The target is a type II toxin-antitoxin system RelE/ParE family toxin from bacteria.

Target sequence: MSYKIVTSANFKRKAKPLIKKYPSIKSELAVLGKEIAENPTQGTSLGQNCYKIRLAIRSKSTGKSGGARVITYVVTADEQVVLLTIYDKKNKANPESGELDQLLNDL

Starting antibody Fv, with heavy (H:) and light (L:) chains each numbered sequentially: VH: QVQLVQSGAEVKKPGASVKVSCKASGYTGKLYKMNWMRQAPGQGLEWMGWISFFDGSTKYADKFQGRVTFTLDTSISTAYMELSRLRSDDTAVYYCARSKMPPPYGLVYWGQGTLVTVSS VL: DVVMTQSPLSLPVTLGQPASISCRSSQSLLDRLGDNQLHWYLQKPGQSPQLLIYKASNRASGVPDRFSGSGSGTDFTLKISRVEAEDVGVYYCMQKLRQTVTFGQGTKLEIK

Folding the sequences together gives this model.
Amino acid sequence: MSYKIVTSANFKRKAKPLIKKYPSIKSELAVLGKEIAENPTQGTSLGQNCYKIRLAIRSKSTGKSGGARVITYVVTADEQVVLLTIYDKKNKANPESGELDQLLNDL
Amino acid sequence: QVQLVQSGAEVKKPGASVKVSCKASGYTGKLYKMNWMRQAPGQGLEWMGWISFFDGSTKYADKFQGRVTFTLDTSISTAYMELSRLRSDDTAVYYCARSKMPPPYGLVYWGQGTLVTVSS
Amino acid sequence: DVVMTQSPLSLPVTLGQPASISCRSSQSLLDRLGDNQLHWYLQKPGQSPQLLIYKASNRASGVPDRFSGSGSGTDFTLKISRVEAEDVGVYYCMQKLRQTVTFGQGTKLEIK
């Protein structure tokens, strides 16, 4: 079944500057959204039904991955995936200790 | 923390409509669904459906499809349930309850209930 | 449509004795992430329902440890190790899978 993709306020806030800096991110997120809808558990598990997904950014240089990370939260009972946050990979590798709990509690 | 406060009891005649409100206060978040249930006297809980505060989408239980309408006023964090063409067997206590993300899952916060009495 | 069936529907218990309530669903409640989407509620006389157990076996905040849940798939059990007077009320199991909700019929627990 195809899951519904919803965006958190935090995701919208974090995505805006990245889209401005790397315009291709908007179309890359649209493609990722369709992929997540069909495979809601893709990516690296972070526990708590959350996943980390790599997003390639074509307006960055190719070869070495310049990319972003998208953190998702899967709600099977509602057949939806919440996009929790997005960040540039070069600025951090993983959410900080406690950040995941805070993102979930703010929903 | 989160409180759900419902509108007061109502007495209605058959054929009328009733609109019950459910106001959320405290930390509420924006990605939840408000569920509606009812309980006839001496009987069990019956799910009527939900409305999403995220996008206003709804799901109605088949039994109530066509007679019930859920709406929102997000500016005051309030959900509404309107049941039309009332019959005497619609006499019940009506509850709102909030789903939660993340744990605990299920319907964590419940309103106090609203008695709707339908009699001639 | 998921049908939820509780037994017994009436449960008179002597104070201090154990109690056990069964809940059976017509379909598996195990989701693709390995969680059972089955929850237990207590409705005390004159009150709104309150969550006791979520996802089959996890106690909600503030619920005494004499309450426990078990089971998977289609068969679930709520146990009270030592019934107290405050445990009187109606117990409901509830499924919440695929965006719908179904309650069991309820089990009325009374002190003999």

Every complex here is a computed model, so structures and binding outcomes alike are predictions, not measurements.

## Candidate 1: H:M101L

The edit H:M101L puts a branched leucine in CDR-H3, where methionine rests against target Y73, V75 and L107. Predicted binding is essentially unchanged, and the starting design remains the incumbent, the best so far. Leucine keeps target Y73 and V75 but misses L107, while H:Y27 no longer leans on target D106. Either hydrophobic side chain seems to serve.

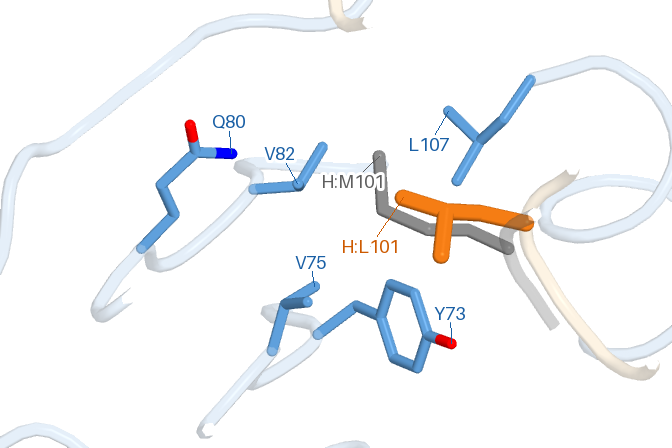
H:M101L near target Y73, V75 and L107, with the old side chain gray, the new one orange and target residues blue. The close-ups each come from a single predicted structure, whose polar contacts are dashed; a bond that most other predictions lack is treated as absent in the text.

## Candidate 2: L:D31A

In CDR-L1, L:D31A replaces an aspartate that touches target T76 and hydrogen-bonds to it. Computed binding drops sharply, and the edit is discarded. The model cannot place this variant reliably. Alanine has no side-chain acceptor for the threonine hydroxyl, which may explain the loss.

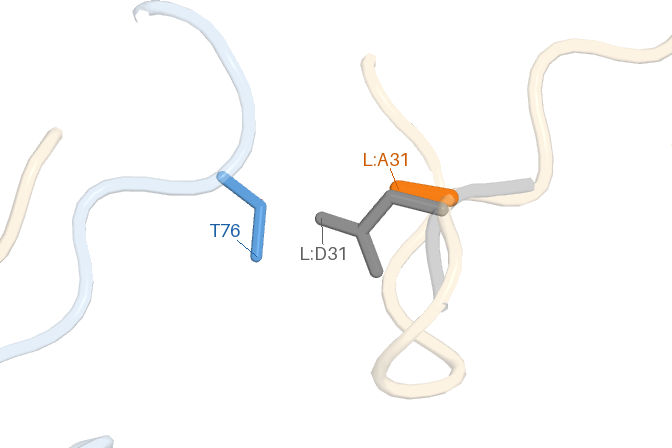
L:D31A beside target T76.

## Candidate 3: H:L31Y, H:F54I and L:Q99Y

H:L31Y changes a CDR-H1 contact with target S8, and H:F54I a CDR-H2 contact with target V6. In CDR-L3, L:Q99Y replaces a glutamine that touches target D78, hydrogen-bonds to E79 and pairs backbones with A77.

Predicted binding is greatly reduced, so the incumbent stands. No dependable arrangement emerges. Two added rings may crowd the interface, but no single edit can be blamed.

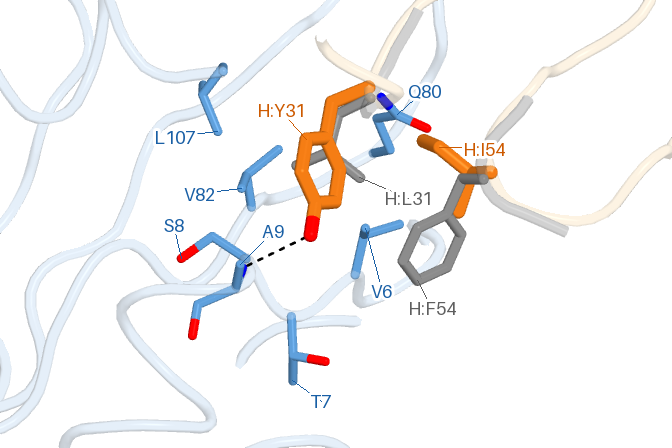
H:L31Y and H:F54I near target V6, T7 and S8.

## Candidate 4: L:D31R

L:D31R exchanges the aspartate bonded to target T76 for a long, positive arginine. Computed binding falls far below the incumbent's, and the aspartate stays. The new contacts are too uncertain to read. With alanine also disfavored, the site probably prefers a short hydrogen-bond acceptor.

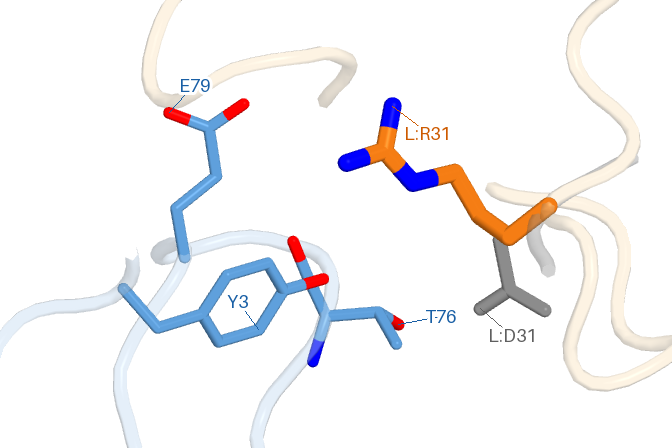
L:D31R laid onto the incumbent's pose, near target Y3, T76 and E79.

## Candidate 5: L:L33N

The edit L:L33N replaces a CDR-L1 leucine nestled against target N49, V74 and T76. The result is a large reduction in predicted binding, and leucine is retained. The model settles on no trustworthy placement. Asparagine is similar in size but polar, suggesting that this patch needs a nonpolar partner.

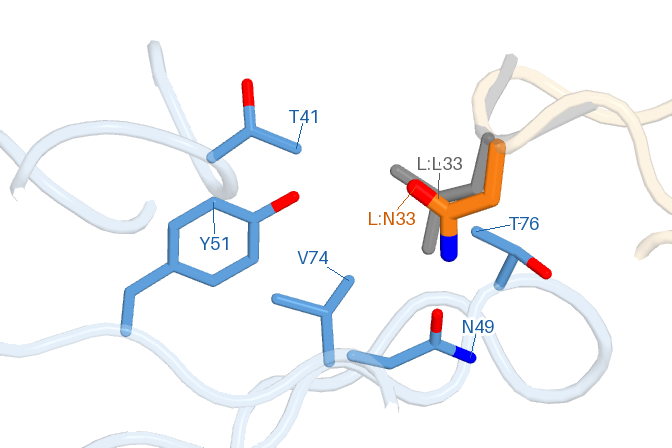
L:L33N laid onto the incumbent's pose, near target N49, V74 and T76.

## Candidate 6: H:F54W and L:Q37W

H:F54W enlarges the ring on target V6, while L:Q37W replaces a CDR-L1 glutamine that only grazes target T76 and A77. Computed binding goes down steeply, and neither edit is kept. There is no reliable complex to inspect. Either tryptophan, or both, could be too bulky.

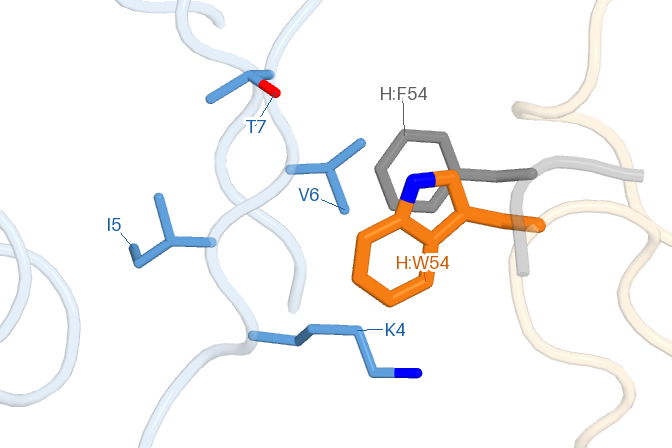
H:F54W alongside target K4, I5, V6 and T7.

## Candidate 7: H:P102V

In CDR-H3, H:P102V replaces a proline lying against target L104. Predicted binding is improved, and this candidate becomes the incumbent. Valine keeps that contact, and the backbone of neighboring H:M101 gains a hydrogen bond to target Y73. Proline's ring restricts backbone geometry, so removing it plausibly lets the loop settle into bonding position.

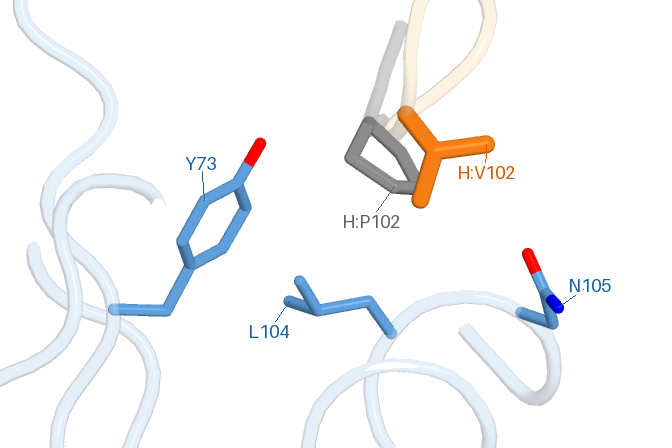
H:P102V near target Y73, L104 and N105.

## Candidate 8: H:S99P

H:S99P replaces a CDR-H3 serine that has no lasting contact with the target. Computed binding holds about level, and the edit is not adopted. Proline makes no consistent contact either, while H:Y32 loses its packing and hydrogen bond with target L107. The contacts do not explain why that costs so little.

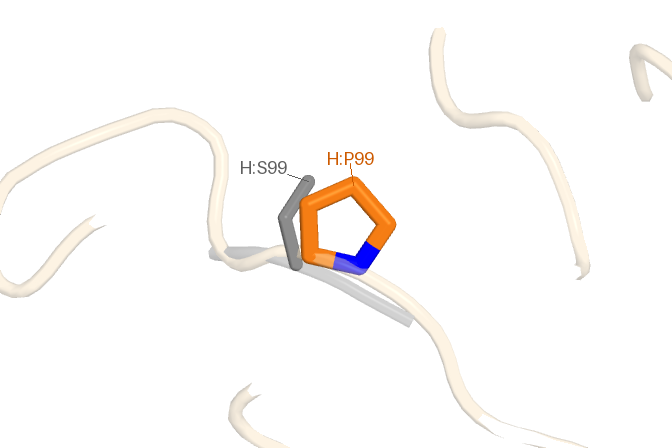
H:S99P, with no target residue close enough to draw.

## Candidate 9: H:F54Y and L:Q99N

H:F54Y adds a hydroxyl to the ring on target V6. L:Q99N shortens the glutamine that runs along target A77, D78 and E79. Computed binding goes up, and both edits join the incumbent.

Tyrosine still covers target V6 and adds hydrogen bonds to the backbone and side chain of T7. Asparagine preserves the backbone pairing with target A77 and the contact with D78, trading E79 for a hydrogen bond to the D78 backbone. Both polar groups appear well placed, though their contributions cannot be separated.

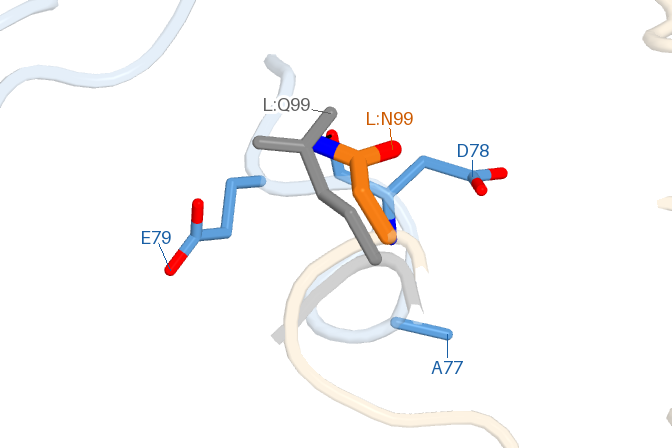
L:Q99N beside target A77, D78 and E79.

## Candidate 10: L:L33Q and L:N99G

L:L33Q puts an amide where leucine meets target N49, V74 and T76, and L:N99G removes the side chain bonded to target D78. Predicted binding is much reduced, leaving the incumbent in place.

Glutamine hydrogen-bonds to target T76 but abandons N49 and V74, and glycine merely brushes target A77. L:R32 also loses target P40. This fits a nonpolar preference at L:33, although the glycine may share responsibility.

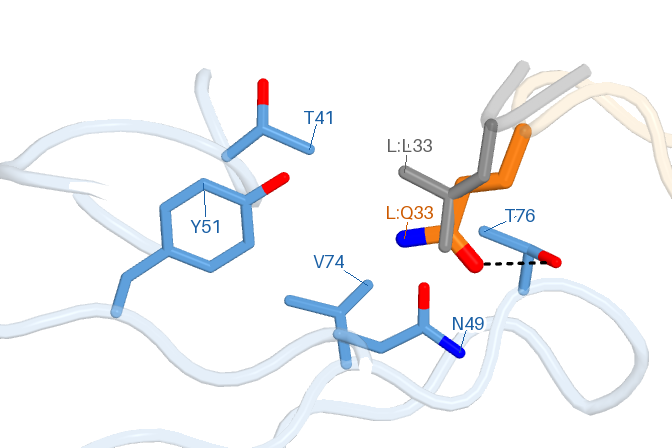
L:L33Q near target N49, V74 and T76.

## Candidate 11: H:M101L, H:P103G and H:Y105A

These edits all fall in CDR-H3. H:M101L replaces the methionine that touches target L107 and bonds through its backbone to target Y73. H:P103G removes a proline without a stable target contact, and H:Y105A trims a ring that now only skims target N49 and Y73.

Together they improve predicted binding, and all are carried forward. H:L101 keeps the backbone bond, and H:V102 now presses against target Y73, although neither H:G103 nor H:A105 steadily engages the target. A slimmer, more flexible loop may seat better. H:M101L alone is neutral in the starting design, which hints that the gain needs one or both of the other edits.

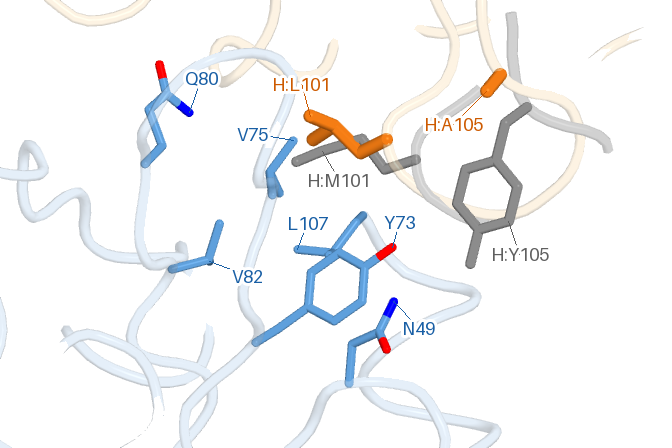
H:M101L and H:Y105A near target N49, Y73, V75 and L107.

## Candidate 12: H:S99R and L:D31Y

H:S99R replaces a serine just within reach of target D78, and L:D31Y replaces the aspartate bonded to target T76. Computed binding suffers a large drop, and both edits are dropped with it.

Arginine touches target A77 and forms a salt bridge with D78, while tyrosine bonds to target E79 instead of T76. H:K33, L:R32 and L:L33 each lose a contact. Losing the aspartate is the likelier cause, given the earlier edits there, though this pair does not isolate it. New contacts alone do not guarantee a better prediction.

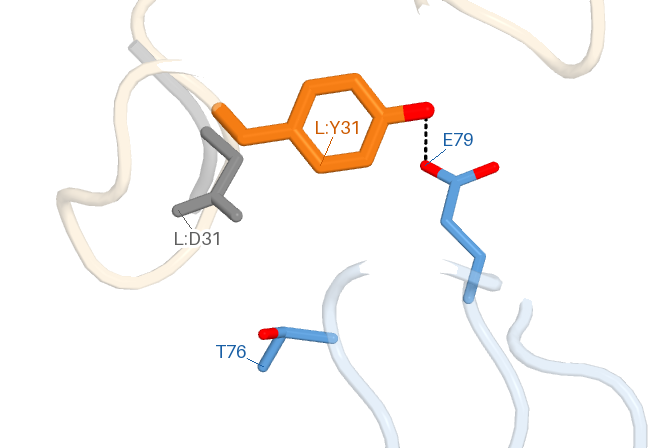
L:D31Y near target T76 and E79, with the old binder laid onto the new pose.

## Candidate 13: L:R32S

In CDR-L1, L:R32S shortens an arginine that lies across target Y3 and P40. Predicted binding is reduced, so arginine stays. Serine makes only glancing contact with target Y3 and T76, and H:K33 slips off target D78. Arginine's long side chain probably supplies packing surface that serine cannot.

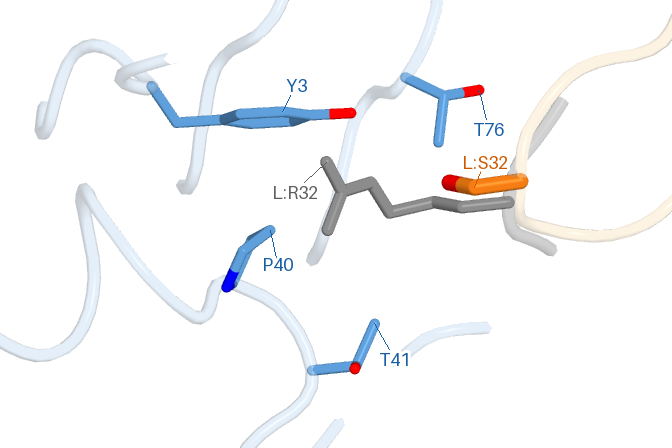
L:R32S near target Y3, P40 and T76.

## Candidate 14: H:V102L

H:V102L lengthens the side chain touching target Y73 and L104. Computed binding goes down, and the incumbent keeps valine. Leucine holds target L104 and reaches N105 but gives up Y73, and H:K33 again loses target D78. Valine's compact shape seems better suited to meeting both target Y73 and L104.

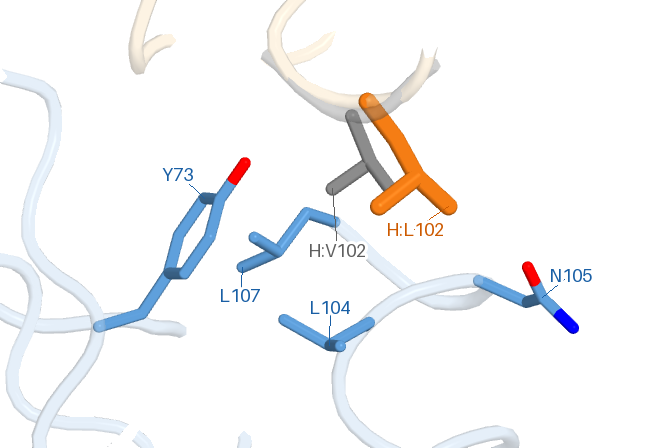
H:V102L near target Y73, L104 and N105.

## Candidate 15: H:V102P and L:N99Q

H:V102P and L:N99Q restore starting residues, replacing the valine on target Y73 and L104 and the asparagine bonded to target A77 and D78. The pair reduces predicted binding and is not kept.

Proline touches only target L104, and H:L101 loses its backbone bond to target Y73. Glutamine regains target E79 but gives up the bond to the D78 backbone. This agrees with proline constraining the loop, while leaving the effect of L:N99Q unresolved.

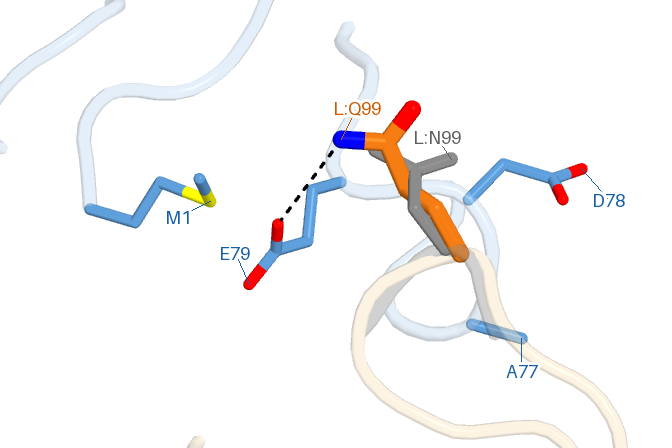
L:N99Q beside target A77, D78 and E79.

## What the predictions favor

The best design is candidate 11, whose predicted binding is greatly improved over the start, with a confidently modeled interface. It carries H:F54Y, H:M101L, H:P102V, H:P103G, H:Y105A and L:Q99N.

Final sequence: VH: QVQLVQSGAEVKKPGASVKVSCKASGYTGKLYKMNWMRQAPGQGLEWMGWISFYDGSTKYADKFQGRVTFTLDTSISTAYMELSRLRSDDTAVYYCARSKLVGPAGLVYWGQGTLVTVSS VL: DVVMTQSPLSLPVTLGQPASISCRSSQSLLDRLGDNQLHWYLQKPGQSPQLLIYKASNRASGVPDRFSGSGSGTDFTLKISRVEAEDVGVYYCMQKLRNTVTFGQGTKLEIK

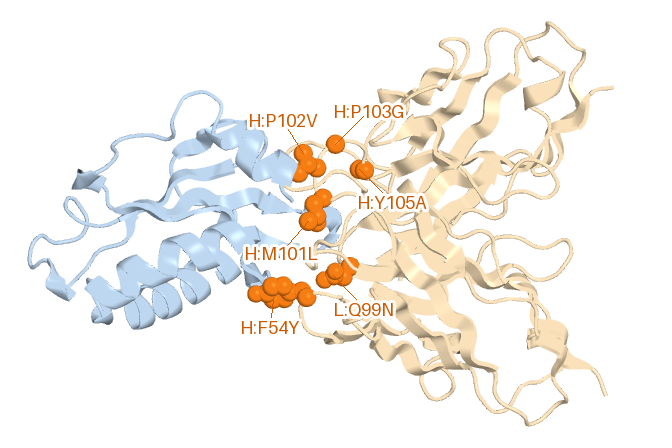
The whole final complex, with the target pale blue, the binder pale orange and side chains that differ from the start as orange spheres.

In CDR-L1, the predictions favor aspartate at L:31 for target T76, a long arginine at L:32 across target Y3 and P40, and nonpolar leucine at L:33 against target N49, V74 and T76. In CDR-H3, they favor compact valine at H:102 against target Y73 and L104, within a less constrained loop whose H:101 backbone bonds to target Y73.

Tyrosine at H:54, meeting target V6 and T7, and asparagine at L:99, meeting target A77 and D78, are favored as a pair. Salt bridges from H:D55 to target K4 and from L:K96 to target D78 also appear in the model, though no edit tests them.

The predictions argue most strongly against replacing L:D31 or making L:L33 polar. They also disfavor serine at L:32, proline or leucine at H:102, and the tested combinations that add several bulky aromatic side chains at once.